# Mutating an antibody against the ferritin-like protein Dps

The target was Dps, a DNA-binding, ferritin-like protein that protects cells from oxidative damage. The binding site lay on its helices, and the binder was an antibody Fv. All structures and binding effects described here were computed, not measured.

Target sequence: MIEDLVSRVFAMRNAAHLAHWSTKSYAEHKALGKFYDELIDKIDSIIEAYQGWFGLIGEVRMIVMSKKDIAEAIRTDLTWMGANRDKICKKNTMMENLIDDLMQLYSTTHYKLVNLK

Starting binder: VH: DVQLQESGPSLVKPSQTLSLTCSVTGDSFSIKRWSWIRKFPGNRLEYMGYVDHKGETDYNPSLKSRISITRDTSKNQYYLDLNSVTTEDTATYYCANGLLNYWGQGTLVTVSA VL: DIVLTQSPATLSVTPGNSVSLSCRASQSIVFALHWYQQKSHESPRLLIKFISMRASGIPSRFSGSGSGTDFTLSINSVETEDFGMYFCQQSDDDPWTFGGGTKLEIK

Predicted starting complex, target first:
């Protein structure tokens, strides 16, 4: 489960970076730039905590984001994280705090992308 | 577990600076942001802003020229300074983490001549 | 600013009965809508994160639902320790804002 999260976050980080370069919206450009930068810090903290509590993670498969719309991709993975939060966190409070922080980043970024003009 | 506790004066005169300290104890590894919130008479809550583990801040625009949130990581303490207070700043002040799931007990600060 | 309007302002209930508390947002909220309980002389306590996710240690009689601009906190079989103030809070847009609260009191 944790390995699936890492796969999704790396794919999302890359997709957001590419969307950041290709967008013609200055507001979208700034929102995506902040997003993929913060993603790396948050997943690093999550995995350090996970490994401290539960041991080394297994093999992570590198995947490619299939969705064309970055806002839709963010919402899709936010929904996936919500559905799998308890399995990822294994009832550990530190893990819950870190995952909720990641979910907050996704939610705020999606809000910005949908409401920018 | 993480515990937060506010400290500072309970009475401040108008035009002065309100200064409060948040002391954090316990395991705070997962806490990356520290926030201040206040509750006015009449149960209105206002998010004031935060400082994060990198020292970056974000403030409620309604307070932006008057507020400063700072930290001393060696003491695990976080500070609120609110300048040029008026009686409208009378409230119970809380510190909390960035996701607002750990709160201090709150401290009532009265602004009165 | 996203304005959160809670209703009713006061809700009287006999213990054992179920209640629903409403939070309406002035703009659509994607996901980051949260619920807090505050009893007299206590600090706020997080009940529900992200619309429907119970915080650690929160009894299953508390549940959250909603989407868009309309959100609900439900309490099945209210217990005497549940009386107090309830606030919704959003963190989708800056500045973060709270609702005006609903007071839950014994009938």
């Amino acid at each position: 489960m944790i390995e699936d999260l890492v796969s999704r976050v790396f794919a999302m980080r890359n997709a957001a970076h590419l969307a950041h370069w290709s967008t013609k919206s200055y507001a979208e450009h700034k929102a995506l730039g902040k997003f993929y930068d913060e993603l790396i810090d948050k997943i690093d903290s999550i995995i350090e905590a996970y490994q401290g509590w539960f041991g080394l993670i297994g093999e992570v498969r590198m995947i490619v984001m299939s969705k064309k719309d970055i806002a839709e991709a963010i919402r899709t993975d936010l929904t996936w994280m919500g559905a799998n939060r308890d399995k990822i966190c294994k009832k550990n409070t530190m893990m819950e705090n870190l995952i909720d922080d990641l979910m907050q980043l996704y939610s705020t970024t999606h809000y910005k992308l949908v409401n920018l003009k | 577990d993480v515990q937060l506790q506010e400290s500072g004066p309970s009475l401040v005169k108008p035009s002065q600076t309100l200064s409060l300290t948040c002391s954090v104890t316990g395991d705070s590894f997962s806490i990356k942001r520290w926030s201040w919130i206040r509750k006015f008479p009449g149960n209105r809550l206002e998010y004031m802003g935060y400082v994060d583990h990198k020292g970056e801040t974000d403030y409620n625009p309604s307070l932006k020229s008057r507020i400063s949130i700072t930290r001393d990581t060696s003491k695990n303490q976080y500070y609120l300074d609110l300048n040029s207070v008026t009686t409208e700043d009378t409230a119970t002040y809380y510190c909390a983490n960035g996701l607002l799931n750990y709160w201090g007990q709150g401290t009532l600060v009265t602004v009165s001549a | 600013d996203i304005v959160l309007t809670q209703s009713p302002a006061t809700l009287s209930v006999t213990p054992g009965n179920s209640v629903s508390l409403s939070c309406r947002a002035s703009q659509s909220i994607v996901f980051a809508l949260h619920w807090y309980q505050q009893k007299s002389h206590e600090s706020p306590r997080l009940l529900i994160k992200f619309i429907s996710m119970r915080a650690s240690g929160i009894p299953s009689r508390f549940s959250g639902s909603g989407s868009g601009t309309d959100f609900t906190l439900s309490i099945n079989s209210v217990e005497t320790e549940d009386f107090g103030m309830y606030f919704c809070q959003q963190s989708d847009d800056d500045p973060w804002t709270f609702g005006g609260g609903t007071k839950l009191e014994i009938k």

Numbering runs sequentially along each chain. Residues labelled heavy or light belong to the binder, and all others to the target. Initially, the heavy chain met D41 and the stretch from M94 to Q104, while the light chain reached from R75 to Y111. Each design was built on the running best and compared with it.

## Heavy F to L at position 29 and N to L at position 101

With these mutations, the binder was predicted to hold the target about as firmly. Heavy L29 lost the phenylalanine's packing on M94, and heavy L101 could not hydrogen-bond to N97. A new backbone hydrogen bond from light F31 to S107 may have compensated. The starting binder remained the running best.

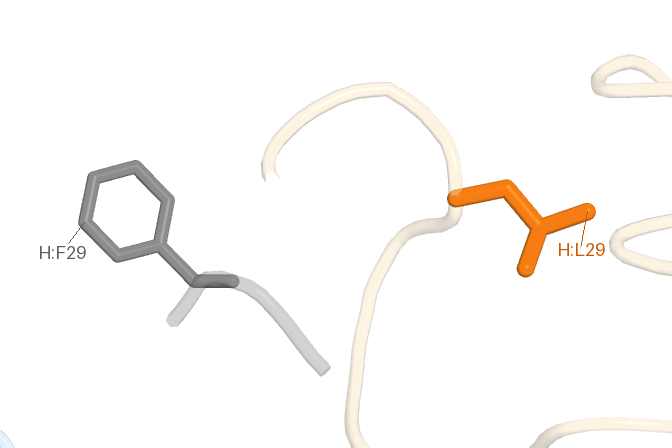
Heavy F to L at position 29, old binder overlaid on the new pose, with the old side chain gray, the new orange, and no target residue (otherwise blue) near enough to draw. Each close-up shows one of several predicted models, with close polar atoms joined by dashes; the text follows the consensus of the predictions, so the two can differ.

## Light F to A at position 31 and S to N at position 91

These changes increased predicted affinity. Light F31 had packed on L78, M103 and S107, whereas alanine made just a backbone hydrogen bond to S107. Light N91 packed against Q104, where serine had hydrogen-bonded. Removing the ring may have let the loop settle closer, though neither mutation was tested alone. Both were carried forward.

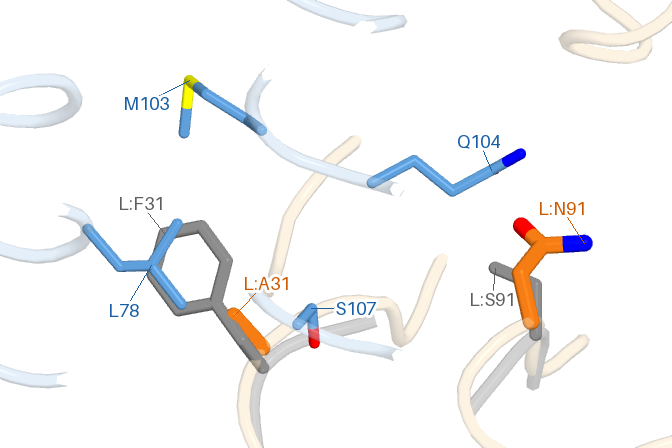
Light F to A at position 31 and S to N at position 91, beside L78, M103, Q104 and S107.

## Heavy Y to F at position 102 and light A to V at position 31

This pair made the binder a far looser predicted partner and was dropped. No reliable pose emerged. Phenylalanine lacks the hydroxyl available to heavy Y102 for bonding with N97, and branched valine may have crowded the backbone contact with S107.

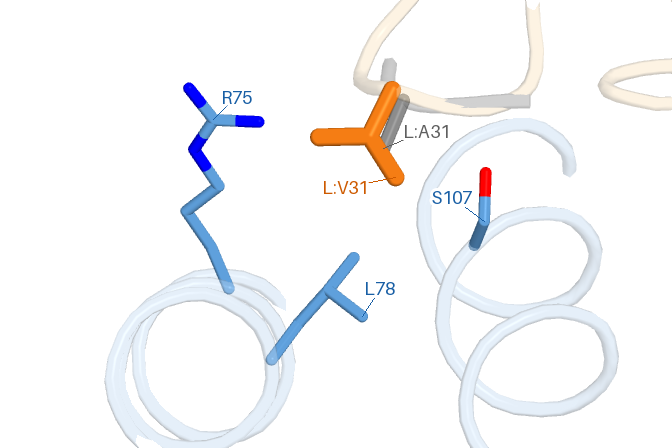
Light A to V at position 31, near R75, L78 and S107.

## Heavy S to T at position 30 and N to T at position 101

The threonines compromised computed affinity and were not kept. Heavy T30 still packed on M94 and L98 but lost the serine's hydrogen bond to N97, while heavy T101 only grazed N97. Threonine has a hydroxyl, so the problem was probably placement or reach.

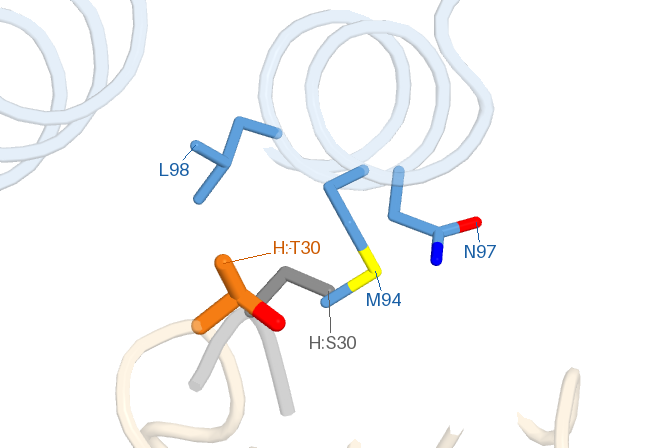
Heavy S to T at position 30, among M94, N97 and L98.

## Heavy N to S at position 101 and light V to L at position 30

These mutations greatly weakened predicted binding, leaving the pose uncertain, and were discarded. Serine may have been too short to reproduce the bond from heavy N101 to N97. Leucine may have fitted poorly where light V30 had nestled against S107, H110 and Y111.

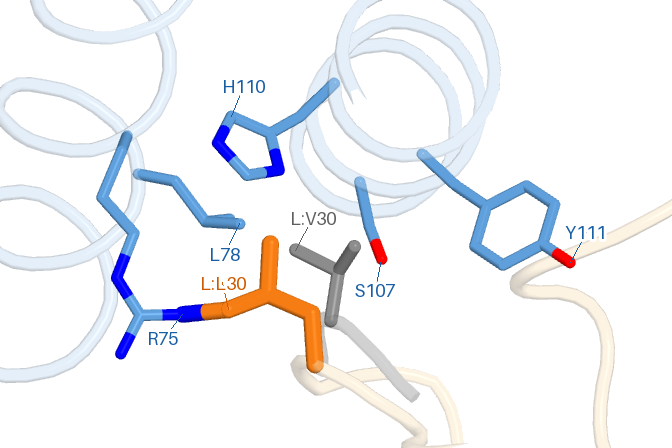
Light V to L at position 30, with R75, L78, S107, H110 and Y111.

## Heavy F to E at position 29 and light F to I at position 50

This design fell far below the running best in the predictions and had no dependable pose. Glutamate put a charge where heavy F29 had touched nonpolar M94. Isoleucine removed the flat ring that light F50 had laid across D100, M103 and Q104. Either could have been responsible.

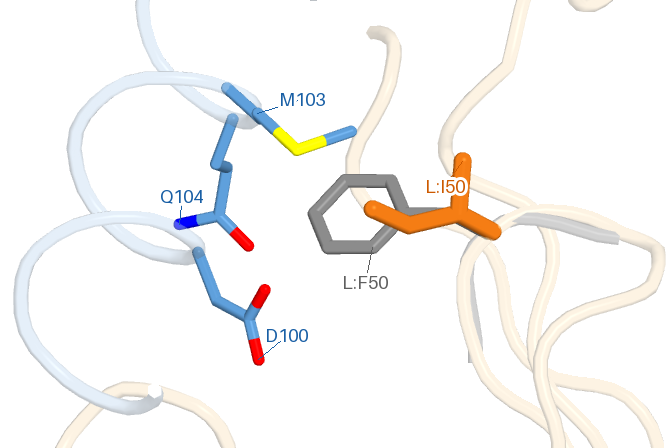
Light F to I at position 50, overlaid on the earlier pose beside D100, M103 and Q104.

## Heavy L to D at position 99 and light S to H at position 28

With this pair, the modelled binder held the target much less firmly, and neither change stayed. The complex could not be placed confidently. Heavy L99 had packed on N97 and D100, so an aspartate there plausibly met repulsion from the acidic surface. Light S28 had only brushed Y111.

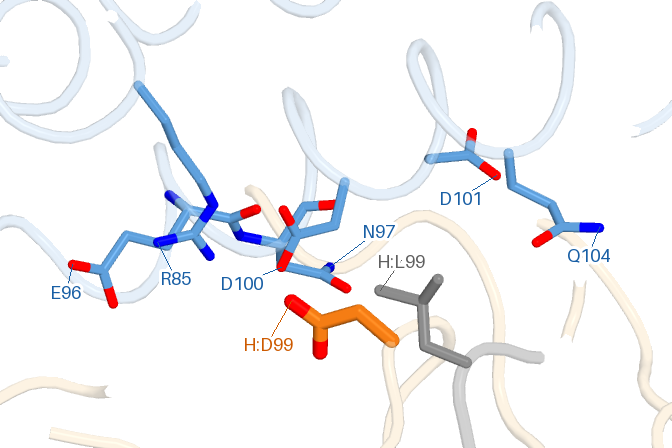
Heavy L to D at position 99, near R85, E96, N97, D100, D101 and Q104.

## Light V to S at position 30 and D to S at position 92

The serines sharply decreased predicted affinity and were rejected. Light S30 traded packing on H110 for a hydrogen bond. Light S92 still touched Y111 but lost the aspartate's hydrogen bond and packing with S107. The new bond apparently could not repay the lost nonpolar surface and reach.

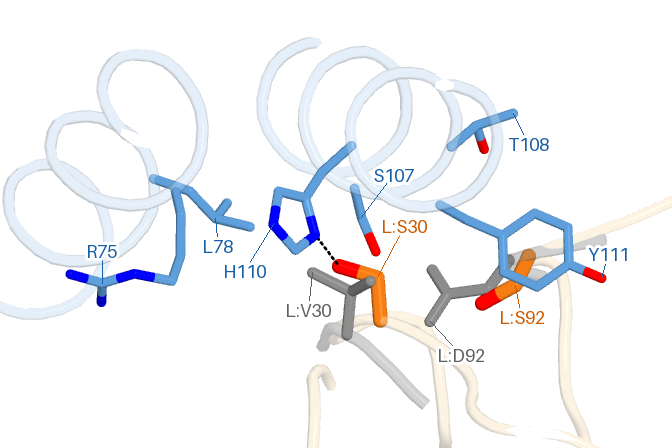
Light V to S at position 30 and D to S at position 92, with R75, L78, S107, T108, H110 and Y111.

## Heavy G to A at position 98 and Y to L at position 102

This combination made a looser predicted partner, so the running best stood. Heavy G98 had scarcely touched Q104, and neither replacement made steady contact. N97 lost its hydrogen bonds to heavy Y102 and heavy S30, a likely source of the decline.

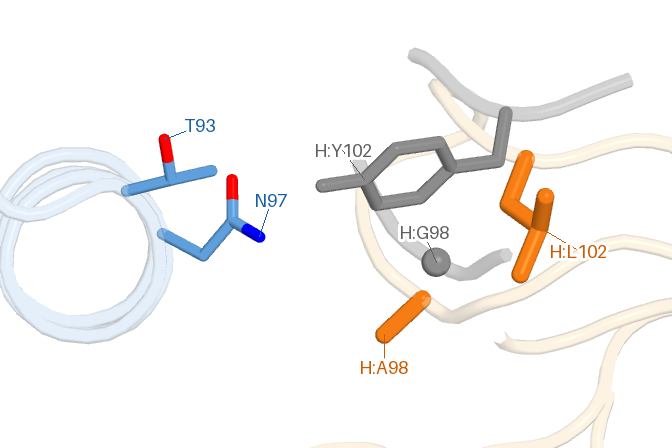
Heavy G to A at position 98 and Y to L at position 102, near T93 and N97.

## Heavy Y to T at position 102 and light D to Q at position 92

Expected affinity was severely compromised, and the pair was set aside. Light Q92 still bonded to S107 and added a bond to its backbone. However, the shorter heavy T102 lost N97, and the salt bridge from light K49 to D100 disappeared. Those losses probably outweighed the gains.

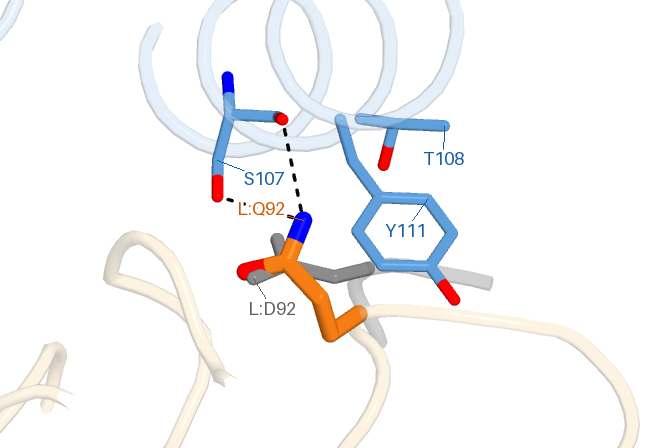
Light D to Q at position 92, beside S107, T108 and Y111.

## Light K to N at position 49 and D to Y at position 93

These mutations weakened predicted binding drastically, gave no credible pose, and were not retained. Light K49, a framework residue, had sat near the like-charged R85 but formed a salt bridge with D100, which neutral asparagine cannot do. Tyrosine also added bulk where light D93 had packed on Y111.

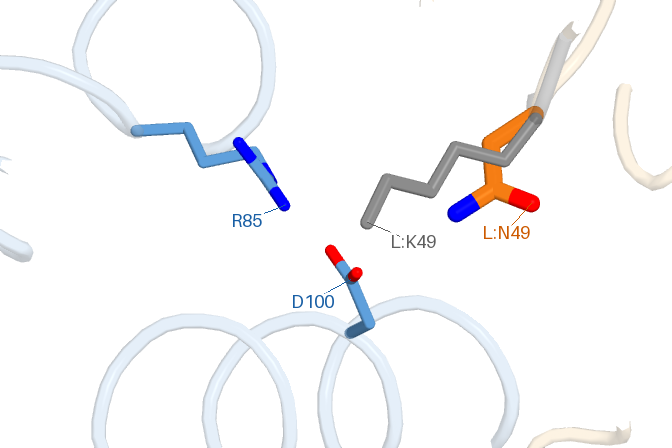
Light K to N at position 49, overlaid on the earlier pose near R85 and D100.

## Light A to Y at position 31 and D to V at position 93

The predictions put this design far behind the running best, which stayed. Light Y31 kept the backbone bond to S107 and added packing on L78 and M103, while light V93 still touched Y111. Although light F50 lost its packing on Q104, the contacts did not explain so large a drop.

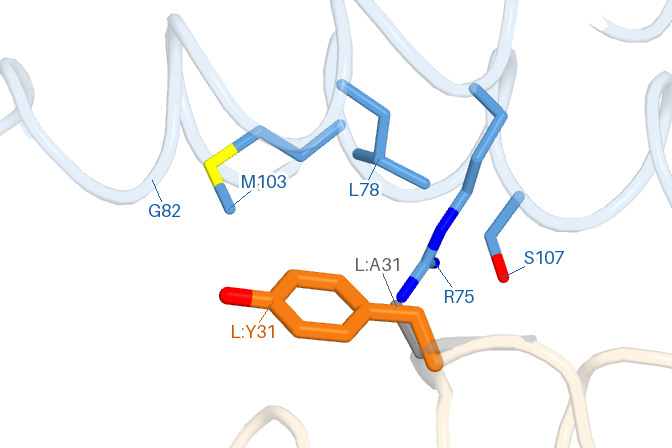
Light A to Y at position 31, with R75, L78, G82, M103 and S107.

## Heavy S to L at position 28 and H to Y at position 53

With these mutations, the binder was predicted to hold the target more firmly, and both were kept. Heavy position 28 made no steady contact before or after. Heavy Y53 hydrogen-bonded to D41, which the shorter histidine had not engaged, and heavy F29 gained packing on S45 and L98. The tyrosine's reach was a plausible but unisolated cause.

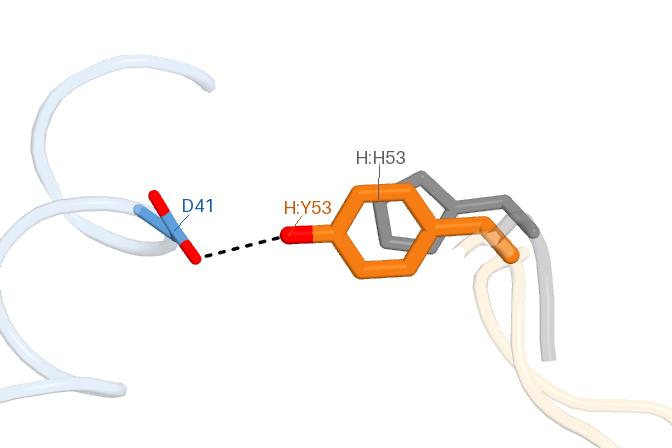
Heavy H to Y at position 53, beside D41.

## Heavy D to V at position 58 and light D to E at position 92

These changes increased computed affinity and entered the running best. Neither residue at heavy position 58 touched the target steadily. Light E92 preserved the S107 bond and Y111 packing, and its extra methylene apparently let it reach the T108 backbone. Heavy R33 also gained a hydrogen bond to Q104, so the credit may be shared.

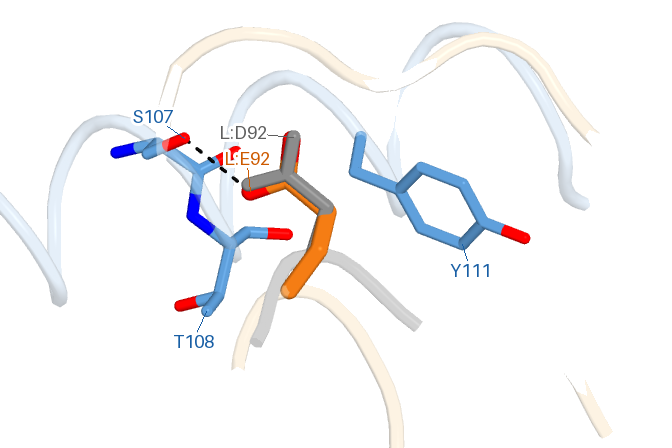
Light D to E at position 92, with S107, T108 and Y111.

## Heavy S to V at position 30 and light N to T at position 91

This pair made a much looser predicted partner and was dropped. Heavy V30 still packed on M94 and L98 but had no hydroxyl for N97. Light T91 kept hydrogen bonding to Q104 but lost the packing there. Heavy R33 lost its links to D101 and Q104, suggesting a wider disturbance.

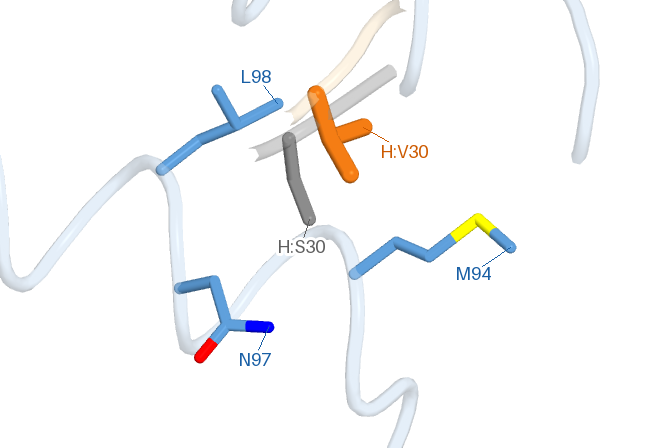
Heavy S to V at position 30, among M94, N97 and L98.

## The overall best design

The best design carried heavy L28, Y53 and V58 with light A31, N91 and E92. It was predicted to bind far better than the starting binder, with a confidently modelled interface.

Final binder: VH: DVQLQESGPSLVKPSQTLSLTCSVTGDLFSIKRWSWIRKFPGNRLEYMGYVDYKGETVYNPSLKSRISITRDTSKNQYYLDLNSVTTEDTATYYCANGLLNYWGQGTLVTVSA VL: DIVLTQSPATLSVTPGNSVSLSCRASQSIVAALHWYQQKSHESPRLLIKFISMRASGIPSRFSGSGSGTDFTLSINSVETEDFGMYFCQQNEDDPWTFGGGTKLEIK

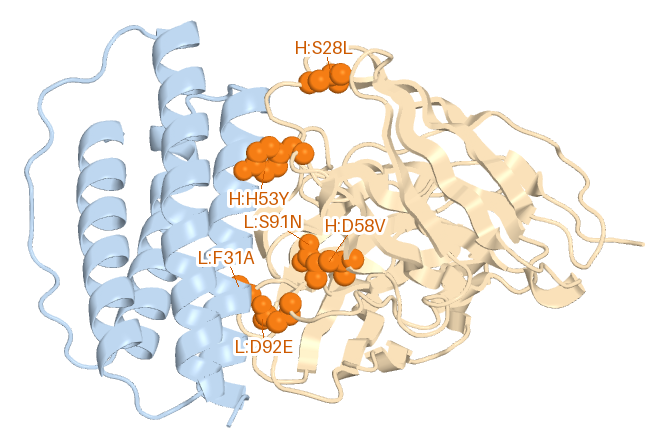
The final complex, target pale blue and binder pale orange, with side chains that differ from the start as orange spheres.

## What this target wants from a binder

Since mutations came in pairs, individual preferences remain inferences. The predictions favored well-placed polar groups around N97, supplied by heavy S30, heavy N101 and heavy Y102. Heavy N101 was replaced once without net cost, but every design altering heavy S30 or heavy Y102 fared worse.

Acidic target residues suited basic or hydrogen-bonding partners: light K49 for D100, heavy R33 for D101, and heavy Y53 and heavy K54 for D41. Heavy F29, heavy L99 and light F50 supplied nonpolar packing. Along Q104 to Y111, the models favored compact light V30, small light A31, the amide of light N91 and the long acidic light E92.

The predictions argued against bulk at light position 31, acids at heavy positions 29 and 99, branched residues at heavy position 30, and removing the charge of light K49. Extra contacts alone did not ensure better predicted binding.